# A minibinder for a Halalkalibacter oceani response regulator

The surface this binder covers is one face of a helix, the loop leading into it and a neighbouring loop, with oily side chains set among polar and charged ones. It belongs to a response regulator from Halalkalibacter oceani, possibly a single domain of the protein.

Target sequence: MERILICDDSRFIRSVLKDIFVKLGHTVIDEVSNGAEAIQAYEYYQPSLVTLDLEMPGIDGIRALQLLVTSFPKAKVIIISGNRNKELLFESLRSGAKYYISKPVTEDKIIDAFRKLNISTS

Starting binder, 66 residues: MKKNLSKEERKVLRRGIRLKKRMEREGPGVFKGFSEKDGFHIFASLSFAIENQDISQLRFILSLPQ

The two are predicted to dock like this:
Amino acid sequence: MERILICDDSRFIRSVLKDIFVKLGHTVIDEVSNGAEAIQAYEYYQPSLVTLDLEMPGIDGIRALQLLVTSFPKAKVIIISGNRNKELLFESLRSGAKYYISKPVTEDKIIDAFRKLNISTS
Amino acid sequence: MKKNLSKEERKVLRRGIRLKKRMEREGPGVFKGFSEKDGFHIFASLSFAIENQDISQLRFILSLPQ
């Protein structure tokens, strides 16, 4: 169904996301731990969906989001973050993110996001 | 909404609570192959799953290598 690229520097968060996405009938085509790798993986795999952590070290999440959307205007990006700062959330959506999910990541939060994006949750 | 847990699900919940107490005593580094940052993420997810009786999430966390 969806071909998902996961970008998060936390092995645990990536494993939670993968477990949920596979359970919902989607494929995780790659997992990367920083923004530069996300750009390279997007170019190579052409994923249908990217999940992007805003709190990665190195290139911050907003800059990685901006690079993805600028480089690949059709990119669908869901932001994952533990930061509840409304200004950061607004900036990410203005930069082209399709949806935002707060940590801790749960199946219910993913299902809610996918329904709003018309992505299968069966 | 209130969840009606089966006997098996209540056992999972109790195991999750025991794991949380162990992590409170021993620190976030109880899981093999996970960083200290991951340990804090695991603790947060475990706490949330216990609070919301998220049995699926509890099973996932309990399956992690220790």
């Amino acid at each position: 169904m969806e071909r998902i690229l996961i970008c998060d520097d936390s092995r645990f968060i990536r494993s939670v996301l993968k477990d949920i996405f596979v359970k919902l009938g989607h494929t995780v085509i790659d997992e990367v731990s920083n923004g530069a790798e996300a750009i390279q993986a997007y170019e190579y795999y052409q994923p249908s969906l990217v999940t992007l952590d805003l709190e990665m070290p190195g290139i911050d999440g907003i800059r990685a989001l901006q690079l993805l959307v600028t480089s690949f205007p059709k990119a669908k990006v869901i932001i994952i973050s533990g930061n509840r700062n409304k200004e950061l959330l607004f900036e990410s959506l203005r930069s082209g993110a399709k949806y935002y999910i707060s940590k801790p990541v749960t199946e219910d939060k993913i299902i809610d996001a996918f329904r709003k994006l018309n992505i299968s949750t069966s | 909404m209130k969840k009606n847990l089966s006997k098996e699900e209540r056992k999972v919940l109790r195991r999750g609570i025991r794991l949380k107490k162990r992590m409170e005593r021993e620190g976030p580094g109880v899981f093999k192959g996970f960083s200290e940052k991951d340990g804090f993420h695991i603790f947060a997810s475990l706490s949330f799953a216990i609070e919301n009786q998220d049995i699926s999430q509890l099973r996932f966390i309990l399956s992690l290598p220790q």

All the structures and binding effects described here are calculated, and none is measured.

At the outset, the binder's second and third helices and nearby loops gather around target Phe12. Every substitution is in the binder, and each variant is compared with the parent sequence, the best design up to that point.

## Across the binding face

What does F34Y+I42F+F48M+F60L do?

Prediction: binding is weaker. In the parent, binder Phe34 and Ile42 touch target Phe12, Phe48 rests on the target's Pro104 loop, and Phe60 lies along its helix. The variant cannot be placed reliably, so no single substitution can be blamed.

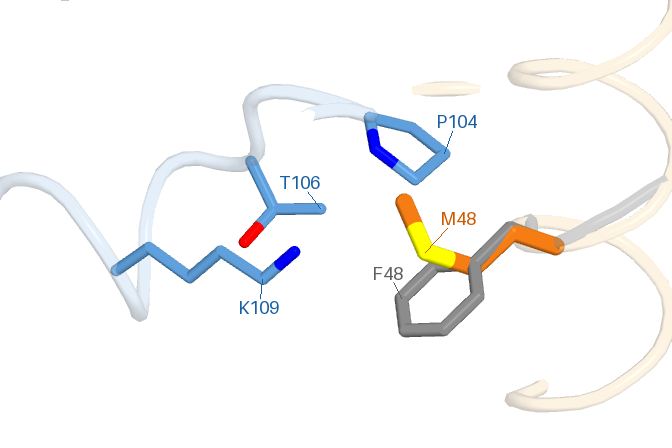
F48M near target Pro104, Thr106 and Lys109, overlaid on the parent's pose, with the old side chain gray, the new one orange and the target blue. In every panel, a dashed line is a polar contact in that particular model; the text goes by what most predictions agree on, which may be fewer bonds.

How does G33D+F48D+Q57M fare?

Prediction: affinity is much higher, and this becomes the parent sequence. Binder Asp33 keeps glycine's backbone hydrogen bond to target Arg11, while Asp48 keeps target Pro104 but loses Thr106. Met57 trades a hydrogen bond to the target's Val105 backbone for packing against Val16, and binder Phe60 now reaches target Phe12. Better burial of the oily patch may contribute, though the three substitutions share the credit.

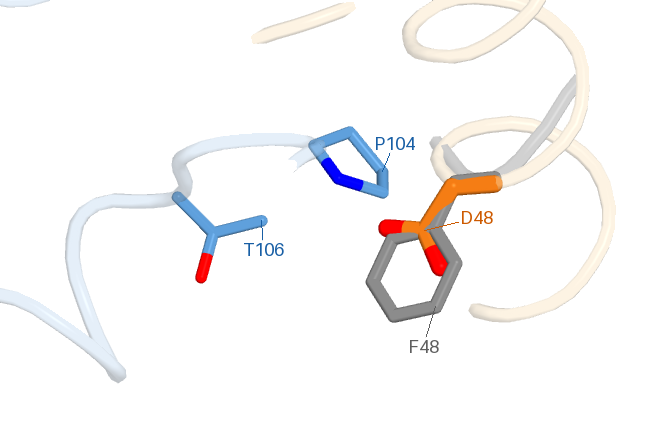
F48D beside target Pro104 and Thr106.

## Helix 2 and the target's Ser10 to Ile13

What happens with D38E?

Prediction: computed binding goes down sharply. Binder Asp38 hydrogen-bonds to target Ser10 and the backbone of Arg11 and Phe12, a classic way to cap the start of a helix. The variant has no dependable pose, suggesting that in this parent the extra carbon upsets the cap.

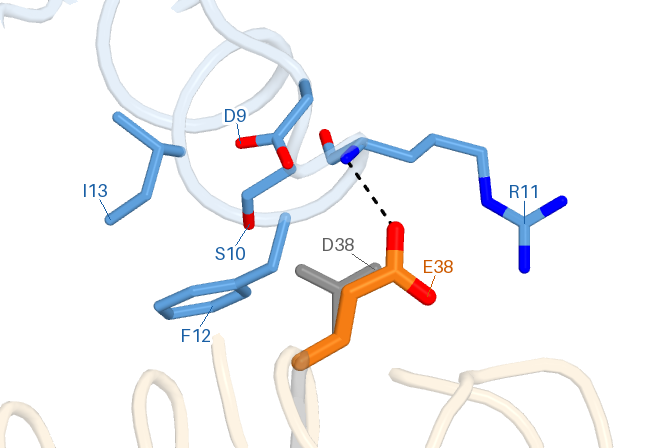
D38E with target Asp9 through Ile13.

What about H41Q?

Prediction: the calculation disfavors it. Binder His41 lies against target Phe12 and Ile13. Glutamine keeps Ile13 and adds a hydrogen bond to Ser10, which apparently does not repay the loss of Phe12.

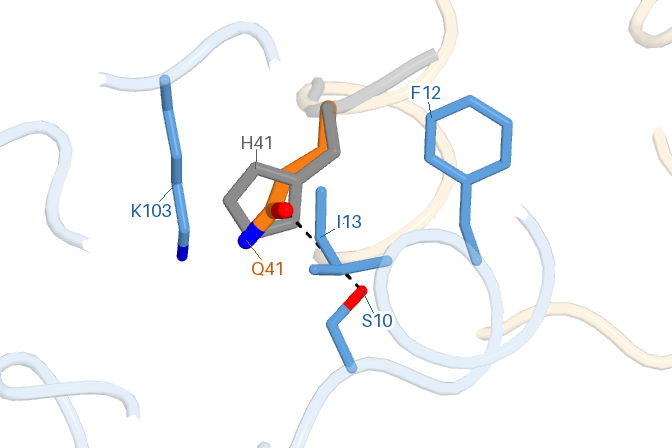
H41Q among target Ser10, Phe12, Ile13 and Lys103.

Where does H41K+I42R+M57T lead?

Prediction: binding is far weaker. The original side chains cover target Phe12, Ile13 and Val16. Bringing two positive charges to this oily patch while shortening Met57 is plausibly costly, but the modelled complex is too uncertain to tell.

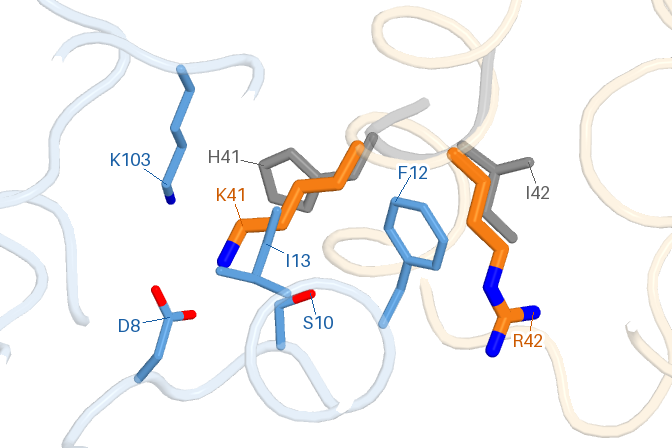
H41K+I42R overlaid on the parent's pose near target Ser10, Phe12 and Ile13.

What comes of D38E+H41Q+A44E+F60H?

Prediction: computed binding goes up greatly, giving a new parent sequence. Binder Glu38 keeps only the hydrogen bond to the target's Arg11 backbone, while Gln41 bonds to Ser10 and covers both Phe12 and Ile13. Glu44 packs against target Pro104, which alanine only grazed. His60 loses target Phe12 but gains a hydrogen bond to Ser15, and binder Ser56 loses its bond to target Lys23.

D38E and H41Q are each disfavored alone, so either their effects depend on their neighbours or A44E and F60H outweigh them.

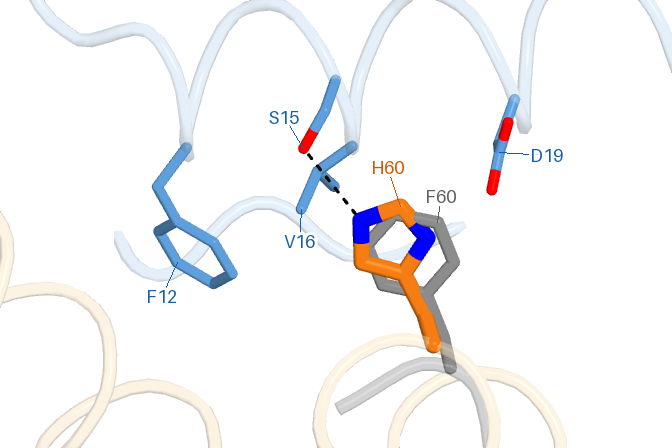
F60H beside target Phe12, Ser15, Val16 and Asp19.

## The Pro104 and Asp9 loops

What is the effect of V12I+E26N+D48V?

Prediction: affinity is essentially unchanged, and the parent stays. Binder positions 12 and 26, in helix 1, make no lasting target contact before or after. Val48 touches target Pro104 as aspartate does, hinting that the charge there is dispensable.

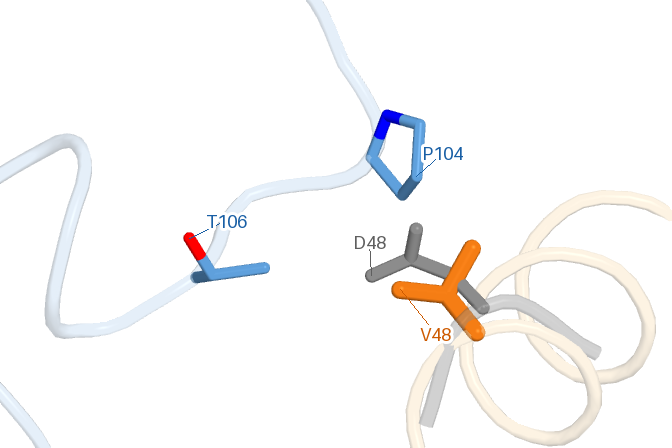
D48V next to target Pro104 and Thr106.

How does D33N+F34Q+K37A+Q41Y compare?

Prediction: it is strongly disfavored, with no reliable placement. Alanine cannot make binder Lys37's salt bridge to target Asp9 or its hydrogen bond to the Glu55 backbone. Phe34's ring against target Arg11 and Phe12 also goes, and bulky tyrosine replaces Gln41, so several explanations compete.

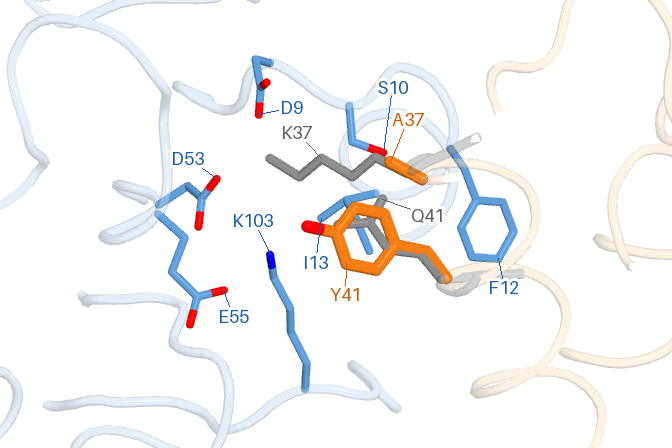
Q41Y+K37A with target residues including Asp9, Ser10, Phe12 and Glu55.

What does E44F bring?

Prediction: affinity is much lower. Binder Glu44 packs against target Pro104, whereas phenylalanine finds no stable contact. Losing a negative charge near target Lys103 might also matter, though no salt bridge is modelled there.

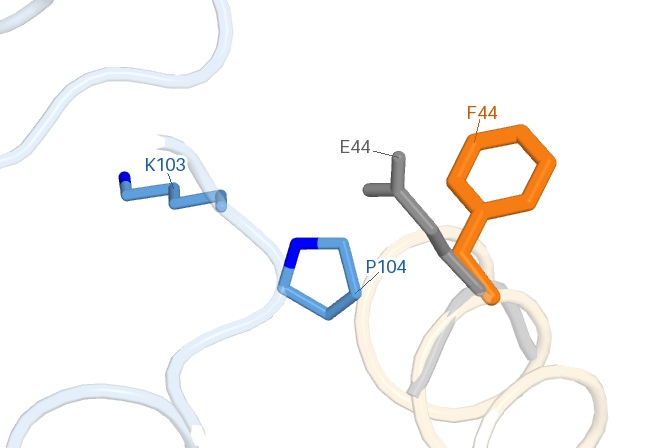
E44F near target Lys103 and Pro104.

And F34M+K37E+M57F?

Prediction: computed binding drops steeply, and the pose is unresolved. K37E puts an acid where lysine paired with target Asp9, so repulsion is a reasonable suspect. However, the side chains covering target Phe12 and Val16 change too.

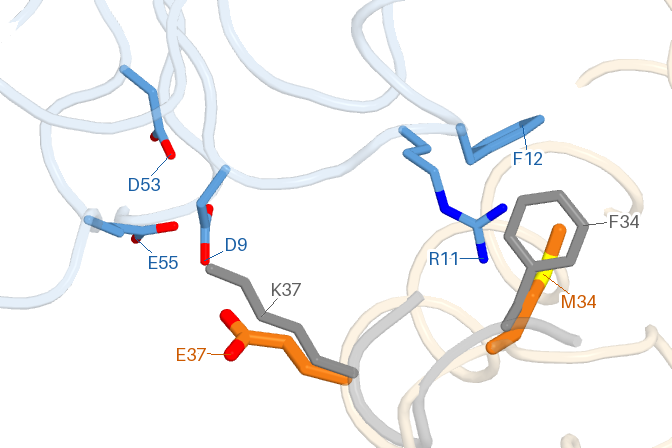
F34M+K37E overlaid on the parent's pose near target Asp9, Arg11, Phe12 and Glu55.

## Helix 1 and the middle of helix 2

Does R25K make a difference?

Prediction: binding stays about level, and the substitution is not kept. Both side chains are positive, and neither holds a contact with the target from this spot in helix 1.

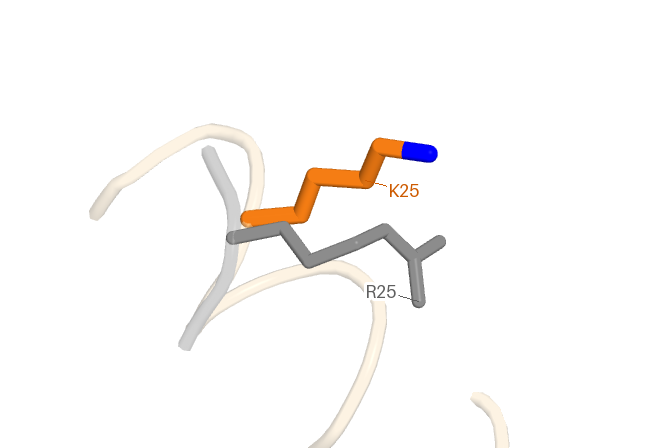
R25K, with no target residue close enough to draw.

What follows from Q41R?

Prediction: binding is much weaker. Arginine keeps the hydrogen bond to target Ser10 but leaves Phe12 and Ile13, and binder Lys37 loses its salt bridge to target Asp9. New hydrogen bonds, from binder Glu38 to target Ser10 and the Phe12 backbone and from binder Ser56 to target Glu107, seem not to compensate. As with H41Q, added polar contacts appear to be worth less than the lost packing.

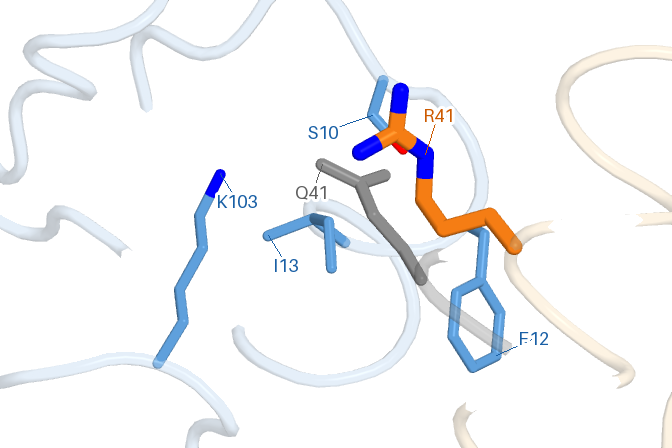
Q41R among target Ser10, Phe12, Ile13 and Lys103.

How does F40R turn out?

Prediction: affinity is higher, and the variant becomes the parent sequence. Neither residue at binder position 40 is in steady touch with the target, so the contacts do not explain the gain.

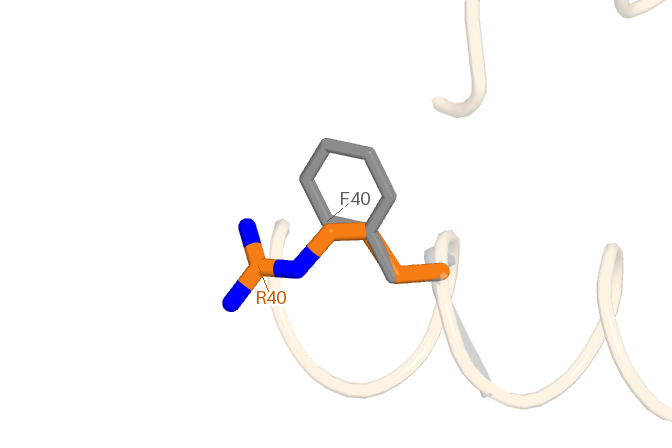
F40R, with no target residue within drawing range.

## From the end of helix 2 into helix 3

What does D48H change?

Prediction: computed binding hardly moves, so Asp48 stays. Histidine meets target Pro104 just as aspartate and valine do, which suggests a tolerant position.

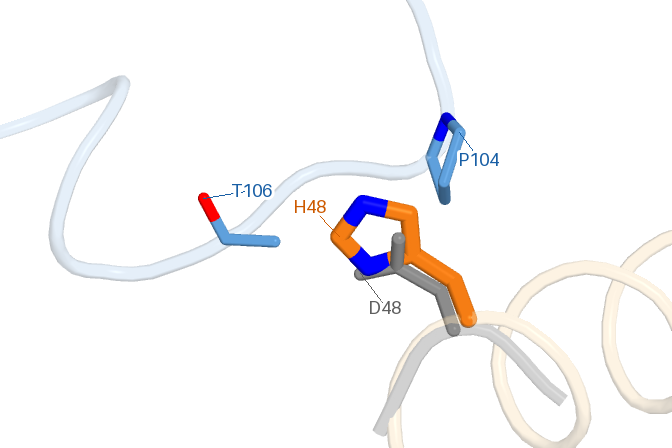
D48H beside target Pro104 and Thr106.

What about S45D+D48E+M57Q+L64A?

Prediction: the calculation heavily disfavors it and settles on no clear pose. Binder Ser45 and Leu64 border target Phe12, and Met57 covers Val16. Adding charge beside the ring while stripping away hydrophobic cover could account for the loss.

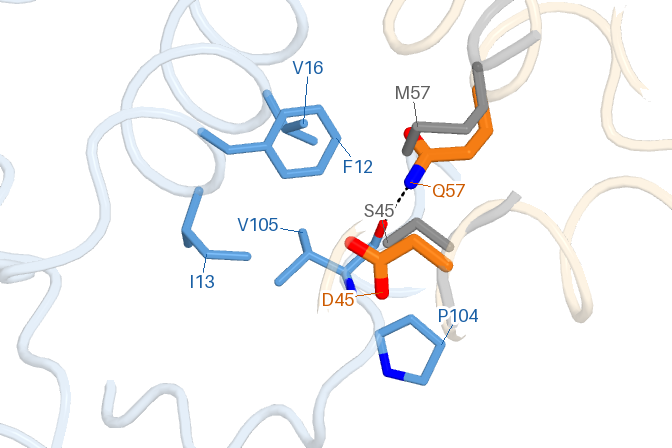
S45D+M57Q near target Phe12, Ile13, Val16, Pro104 and Val105.

How does E38Q+Q41L+S56T+L64V do?

Prediction: affinity is far lower, and the placement is uncertain. In this parent, binder Glu38 forms a salt bridge with target Arg11, which glutamine cannot make. Leu41 cannot hydrogen-bond to target Ser10, and Val64 has less reach toward Phe12, while Ser56 scarcely meets the target to begin with. The individual costs cannot be separated.

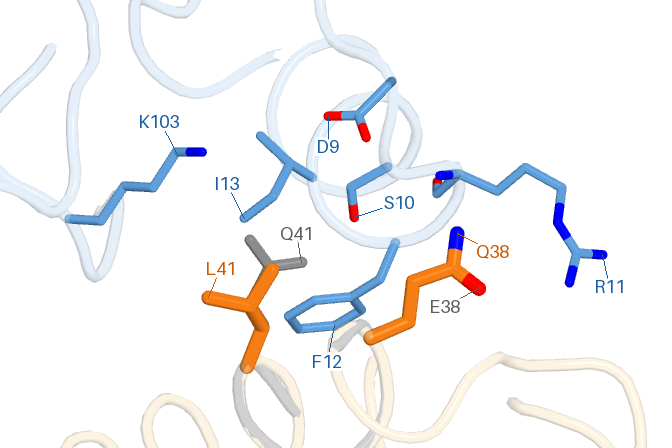
E38Q+Q41L overlaid on the parent's pose near target Asp9 through Ile13 and Lys103.

What happens with I61W?

Prediction: binding is considerably weaker. Binder Ile61 sits against target Phe12, and with tryptophan no trustworthy complex emerges. The larger side chain probably overfills the space around the ring.

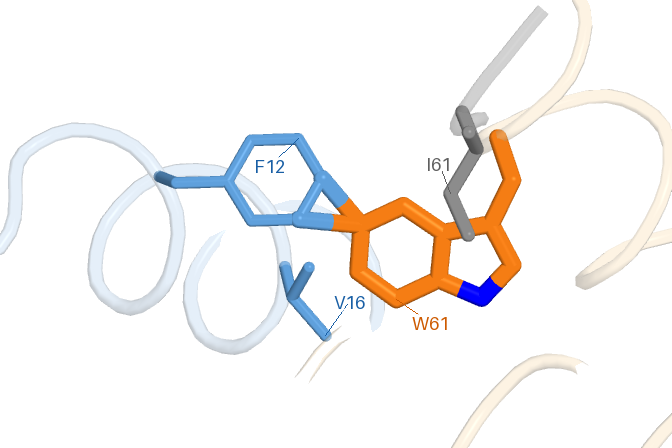
I61W next to target Phe12 and Val16.

## What this surface asks of a binder

The best design carries G33D+D38E+F40R+H41Q+A44E+F48D+Q57M+F60H. Its predicted binding is much stronger than the starting binder's, and its interface is modelled with confidence.

Final sequence: MKKNLSKEERKVLRRGIRLKKRMEREGPGVFKDFSEKEGRQIFESLSDAIENQDISMLRHILSLPQ

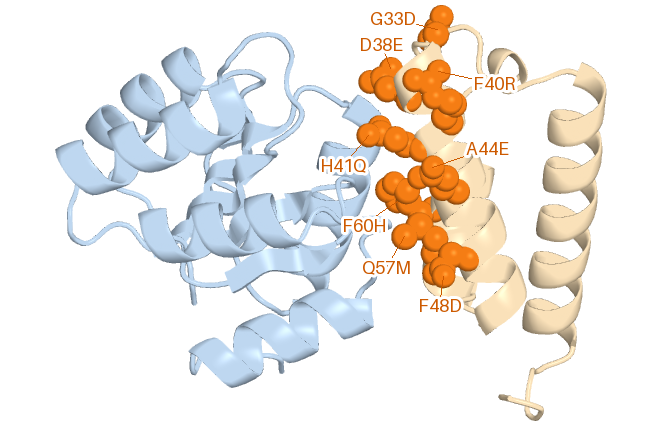
The whole final complex, with the target pale blue, the binder pale orange and side chains that differ from the start as orange spheres.

The predictions favor a snug, mostly hydrophobic pocket for target Phe12, built from binder Phe34, Ile42, Ile61, Leu64 and the small Ser45, with Met57 covering target Val16.

Around it they favor matched polar partners: binder Lys37 for target Asp9, Glu38 for Arg11, and His60 for Ser15, with the backbone at position 33 also bonding to Arg11. Position 41 does best when it covers target Phe12 and Ile13, which glutamine can do while bonding to Ser10. Most of these preferences come from grouped substitutions, and those at 38 and 41 may depend on context.

At the edges, glutamate is favored over phenylalanine at binder position 44, although it makes no steady contact in the final model. Arginine is favored over phenylalanine at 40, and position 48 accepts aspartate, valine or histidine. The clearest things to avoid are tryptophan at 61, arginine at 41 and phenylalanine at 44. More tentatively, the predictions discourage removing Lys37's positive charge or adding charge to the pocket around target Phe12.